Designing a nanobody against a GyrI-like protein

The target is a GyrI-like domain-containing protein from Methanocrinis, and the sequence used may be just one domain of it. Its binding site spans helical residues, strands and neighbouring loops. All structures and binding effects described here come from computation, with nothing measured.

Target sequence: MSQYEIKIKNVPALRVASLWGKGLPFAVTVPEAYEELAAWMAKKSIPLPSGSPMGLALYYDDPASVPPEEVRFKVAMPVAAETPE

Starting nanobody: QVQLQESGGGTVQPGGSLKLSCSAAPEVSLDLESMGWFRQAPGQEREFVAGIEWDSGDTYYADSVKGRFTISRDNAMNAVYLQMNSVKAEDTAVYYCAALRLVRRPGIRISVFYWGQGTQVTVSS

Residues are numbered sequentially along each chain, without an antibody numbering scheme. Each step mutates the incumbent, the best binder so far, and is compared with it.

Step 1. Y114F alters a CDR3 tyrosine resting against target Pro53. With Y114F in place, the binder is predicted to match the incumbent, which stays. Phenylalanine keeps the contact, so the hydroxyl seems dispensable.

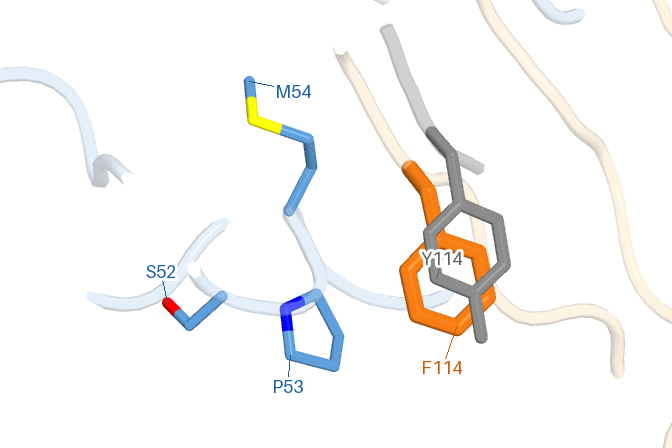
Y114F beside target Ser52, Pro53 and Met54, with the old side chain gray, the new one orange and target residues blue. Only one of the repeated predictions is pictured each time, with dashes for its possible hydrogen bonds; some don't hold up in repeat predictions, and the text doesn't count them.

Step 2. F113Y alters a CDR3 residue that touches target Pro31 and Tyr34 and pairs its backbone with Met54 and Gly55. The variant gives predicted affinity parity and is not kept. Tyrosine preserves these interactions, apparently with room for its hydroxyl.

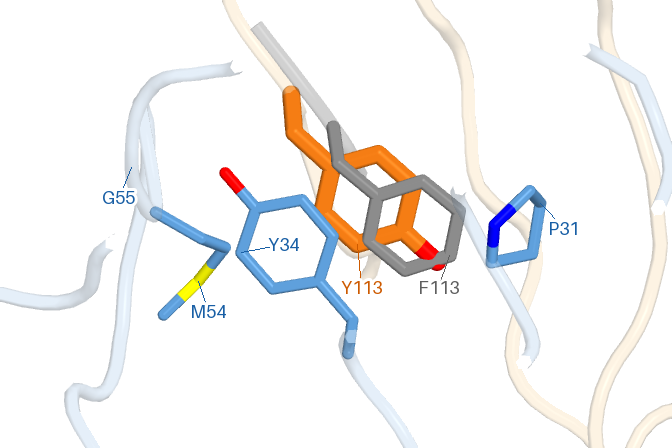
F113Y with target Pro31, Tyr34, Met54 and Gly55.

Step 3. V112L lengthens a CDR3 side chain lying against target Pro53. The predicted direction of binding is upward, and the variant becomes the incumbent. Leucine has the same partner, but its longer reach may bury more of the nonpolar proline ring.

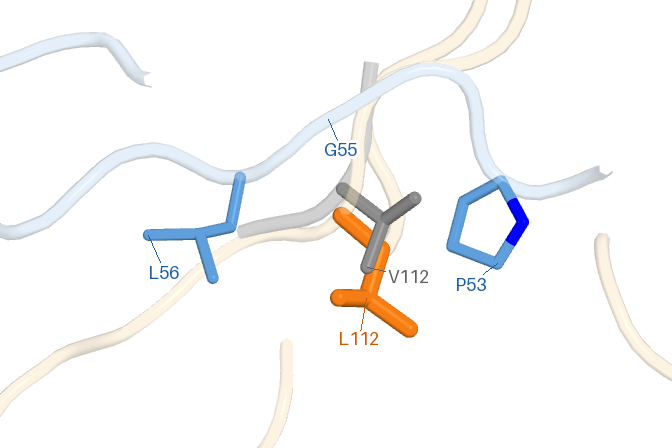
V112L with target Pro53, Gly55 and Leu56.

Step 4. Y60D+L100I+F113Y changes CDR2 Tyr60, which covers target Pro25, Ala27 and Val28, CDR3 Leu100, which meets target Val30, and binder Phe113. The binder is expected to bind far less avidly, and the variant is dropped. No reliable pose emerges. Putting a charge against a nonpolar patch makes Y60D a suspect, but it is never tested alone.

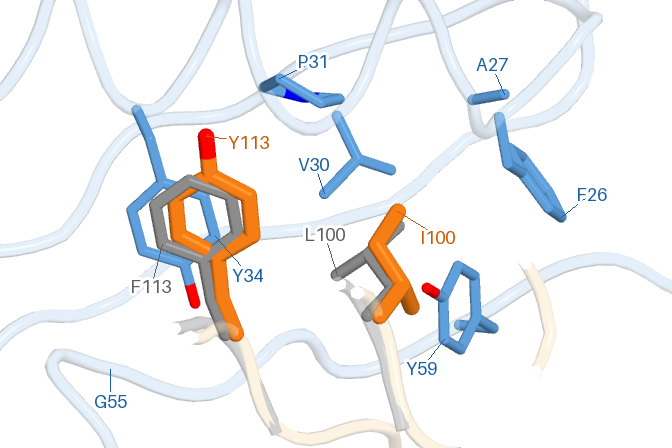
F113Y and L100I near target Phe26, Val30, Pro31 and Tyr34.

Step 5. F113S removes the ring that touches target Pro31, Tyr34 and, in this incumbent, Met54. The predicted effect is weaker binding, so Phe113 stays. Serine retains the backbone bonds and Tyr34 but loses the packing against Pro31 and Met54, suggesting that backbone pairing cannot replace the ring.

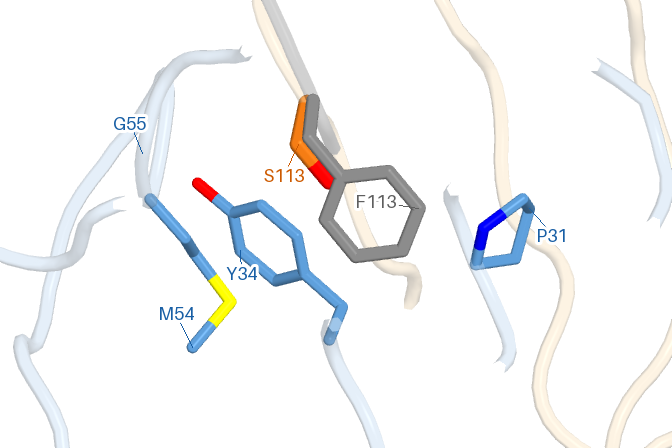
F113S with target Pro31, Tyr34, Met54 and Gly55.

Step 6. E33W+L100Y+S111L replaces CDR1 Glu33 and CDR3 Ser111, both hydrogen-bonded to target Tyr59, along with Leu100 beside target Val30. Once these are introduced, the design becomes a much weaker binder in the model and is discarded. Its placement is uncertain. All three side chains grow, so crowding is plausible.

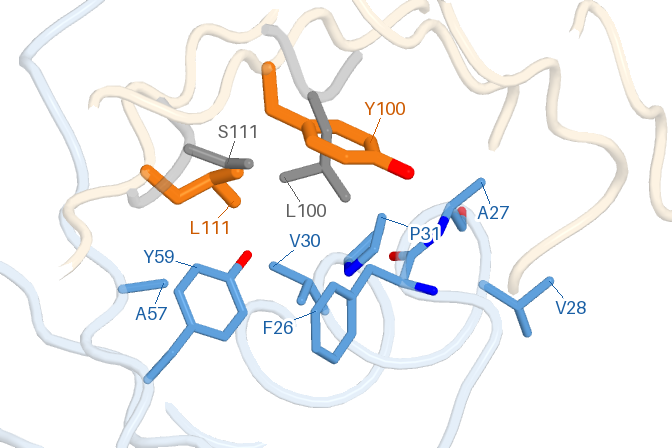
S111L and L100Y near target Phe26, Val30, Ala57 and Tyr59.

Step 7. S111R changes only the serine, which bonds to target Tyr59 and pairs its backbone with target Ala57. With S111R in place, the binder is predicted to underperform the incumbent badly, so serine stays. No dependable complex is found. A long, charged side chain probably cannot fit where the small hydroxyl sits.

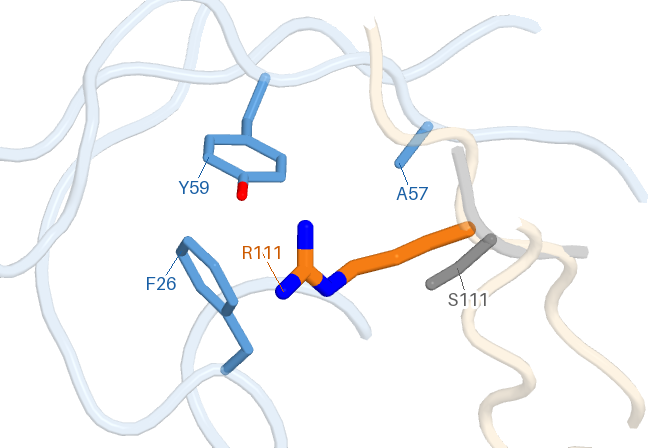
S111R with target Phe26, Ala57 and Tyr59.

Step 8. E33Q+Y60R+Y114P alters the binder's Glu33, bonded to target Tyr59, its Tyr60, over target Pro25, Ala27 and Val28, and its Tyr114, now against target Ser52 and Pro53. The variant shows a large predicted affinity loss and is rejected. Its pose is unresolved. Arginine may suit the nonpolar patch poorly, or proline may distort CDR3.

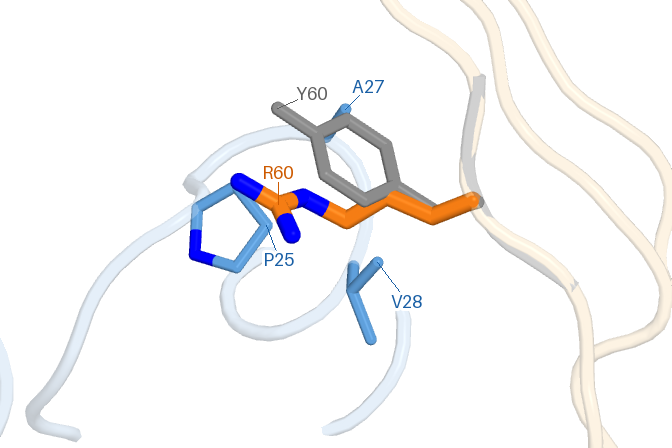
Y60R, laid onto the earlier design's pose, with target Pro25, Ala27 and Val28.

Step 9. L100Y on its own replaces the leucine touching target Val30. The predicted direction of binding is downward, and the incumbent holds. The model cannot place this variant with confidence, so contacts offer no explanation, though a rigid ring may be too bulky here.

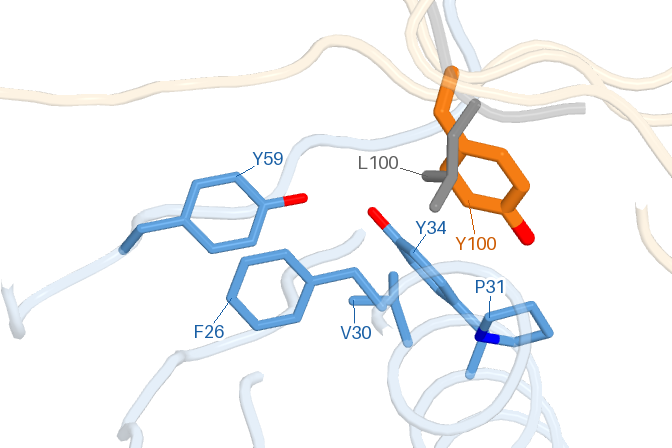
L100Y with target Phe26, Val30, Pro31, Tyr34 and Tyr59.

Step 10. E33Y+R109Y+L112P changes Glu33 and CDR3 Arg109, both hydrogen-bonded to target Tyr59 (Arg109 through the backbone), and Leu112, against target Pro53. The binder is expected to bind much less avidly, and the variant is set aside. It has no trustworthy pose. Proline could disrupt the backbone pairing on either side of it, but blame cannot be assigned.

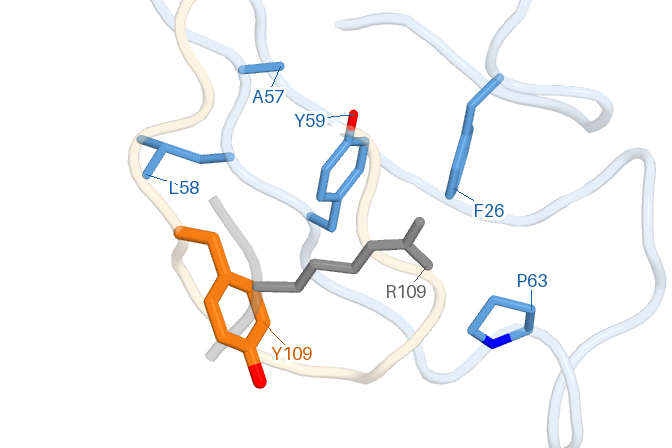
R109Y, laid onto the earlier design's pose, near target Phe26, Leu58, Tyr59 and Pro63.

Step 11. S34I+F113W+Y114M replaces CDR1 Ser34, beside target Ala27, and the CDR3 rings facing target Pro31, Tyr34 and Pro53. The computed effect is far weaker binding, so none is kept. The complex is poorly defined. Isoleucine or tryptophan may overfill its space, though neither is isolated.

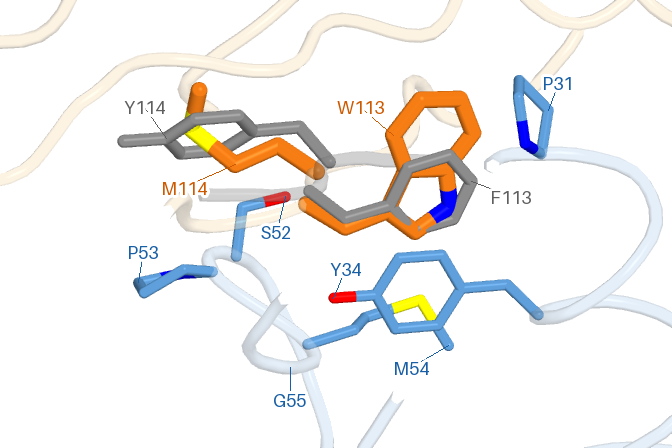
F113W and Y114M near target Pro31, Tyr34, Ser52 and Pro53.

Step 12. R109L+I110F+S111V rewrites the CDR3 stretch running along target Ala57, Leu58 and Tyr59. Once these are introduced, the design becomes a far weaker binder by prediction and is dropped. No binding mode stands out. Valine lacks serine's hydroxyl, which is one possible cause among several.

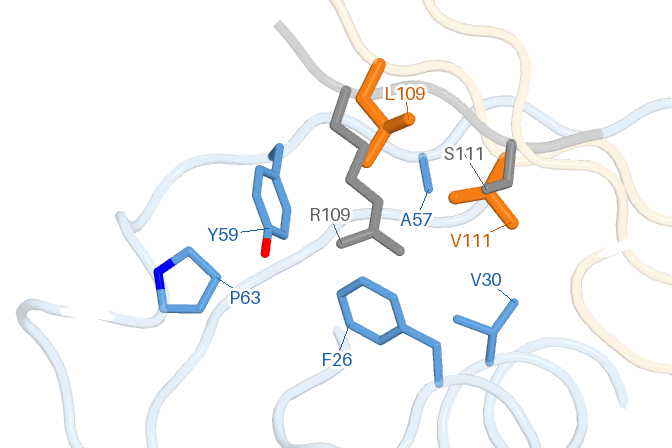
S111V and R109L near target Phe26, Ala57, Tyr59 and Pro63.

Step 13. E33Q+I108K+F113Y changes Glu33, bonded to target Tyr59, CDR3 Ile108, which has no steady partner, and Phe113, against target Pro31, Tyr34 and Met54. With these in place, the binder is predicted to outbind the incumbent, and all three are carried forward. Gln33 keeps the hydrogen bond, Lys108 makes no lasting contact, and Tyr113 keeps everything but the Met54 packing. The contacts do not explain the gain, and F113Y alone was neutral earlier.

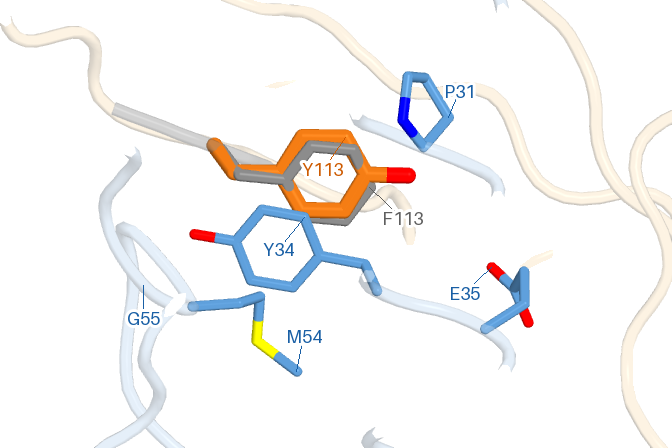
F113Y with target Pro31, Tyr34, Glu35, Met54 and Gly55.

Step 14. S34M enlarges the CDR1 serine beside target Ala27. The variant gives a predicted affinity loss, so serine remains. Methionine reaches target Pro31 as well, and binder Gln3 meets target Ser52. Extra contacts do not account for a loss, though the larger side chain may fit awkwardly.

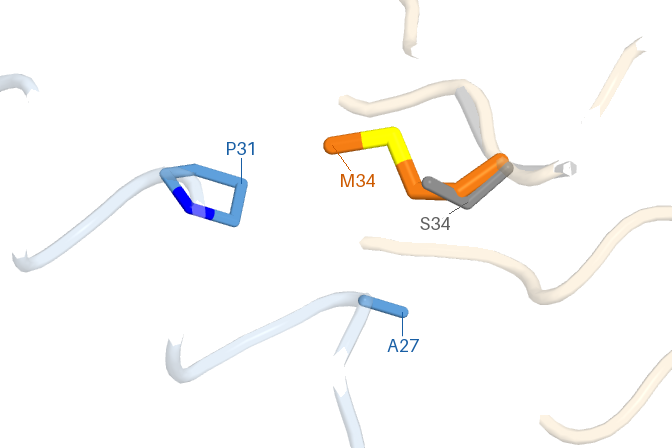
S34M with target Ala27 and Pro31.

Step 15. Y114F is tried on the current incumbent, where the tyrosine touches target Pro53. Predicted binding moves in neither direction, and tyrosine stays. Phenylalanine contacts target Ser52 and Pro53, again suggesting that the hydroxyl adds little.

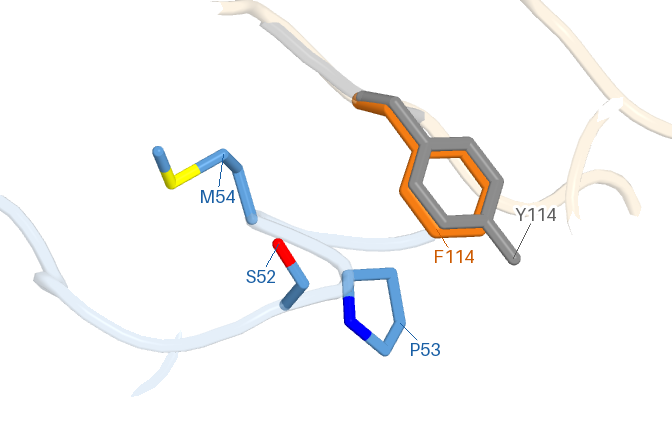
Y114F with target Ser52, Pro53 and Met54.

Step 16. Y113R replaces the ring lying against target Pro31 and Tyr34. The binder is expected to bind less avidly, so Tyr113 is retained. Arginine keeps Tyr34 and the backbone bonds and forms a salt bridge with target Glu35, while binder Gln3 reaches target Ser52. Like serine, however, arginine loses Pro31, and the charge pair apparently cannot compensate.

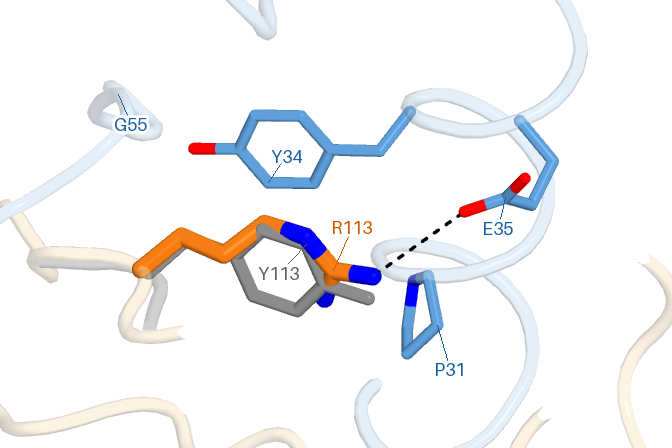
Y113R with target Pro31, Tyr34, Glu35 and Gly55.

Step 17. L100Q puts an amide in place of the leucine touching target Val30. The predicted effect is stronger binding, and the variant becomes the incumbent. Glutamine keeps Val30 and hydrogen-bonds to target Tyr59 and the Phe26 backbone. Binder Gln33, Glu53 and Tyr113 also gain contact with target Phe26, Ala27 and Gly55, respectively. A slim, flexible side chain probably reaches polar groups that leucine cannot satisfy and a bulky tyrosine cannot approach well.

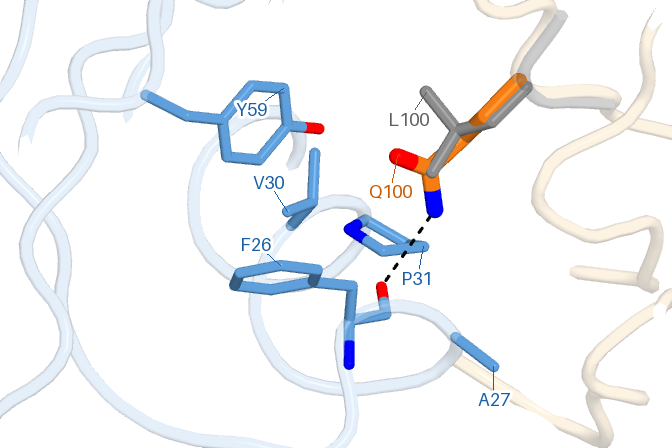
L100Q with target Phe26, Ala27, Val30, Pro31 and Tyr59.

Step 18. G51Q adds a side chain to a CDR2 glycine that only grazes target Ala27. Once it is introduced, the design becomes a much weaker binder in the model, so glycine stays. Gln51 presses against Ala27, and binder Phe38 and Gln100 gain contacts around target Pro31. However, Gln100 loses its bond to target Tyr59, and binder Gln33 and Phe48 leave target Phe26 and Val28. The added bulk seems to shift the interface.

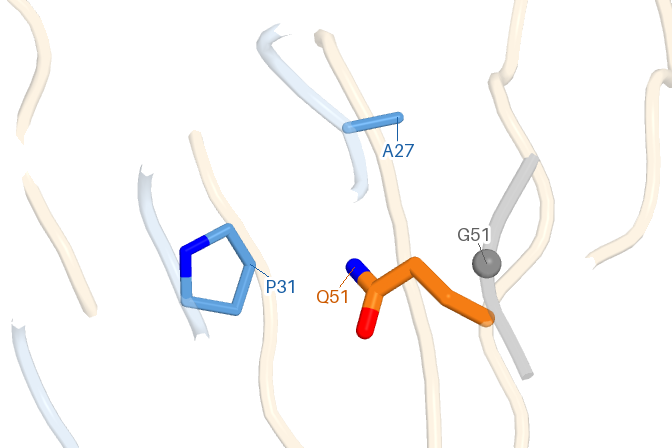
G51Q with target Ala27 and Pro31.

The best design overall comes from step 17 and carries E33Q+L100Q+I108K+V112L+F113Y. It is predicted to bind far better than the start, with moderate confidence in the modelled interface.

Final sequence: QVQLQESGGGTVQPGGSLKLSCSAAPEVSLDLQSMGWFRQAPGQEREFVAGIEWDSGDTYYADSVKGRFTISRDNAMNAVYLQMNSVKAEDTAVYYCAAQRLVRRPGKRISLYYWGQGTQVTVSS

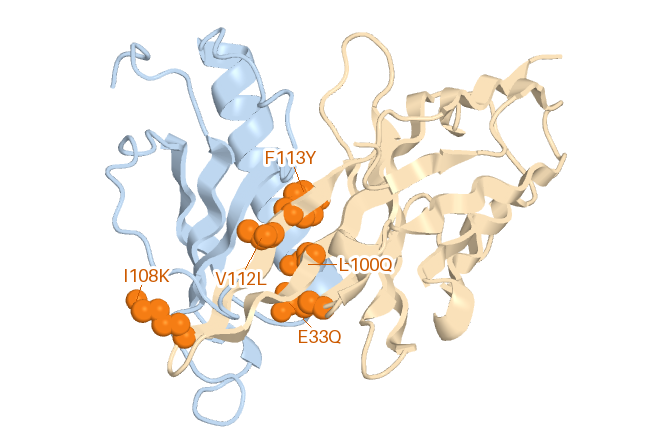
The final complex, with the target pale blue, the binder pale orange and side chains that differ from the start as orange spheres.

The predictions favor a CDR3 that pairs its backbone with the target at Met54, Gly55, Ala57 and Tyr59, using binder positions 109, 111 and 113. Around target Tyr59 they favor hydrogen-bonding side chains: serine at binder position 111, glutamine at 100, and glutamine or glutamate at 33. Target Pro31 and Tyr34 suit phenylalanine or tyrosine at 113, while target Pro53 suits leucine at 112 and either of those rings at 114. Binder Tyr60 covers target Pro25, Ala27 and Val28, although its value is never tested separately.

The predictions argue against enlarging binder Ser34, Gly51 or Ser111, placing tyrosine at 100, or giving up the ring at 113, even for a salt bridge. Charges at 60 and prolines in the contacting stretch of CDR3 also look risky, but that evidence comes only from combined mutations.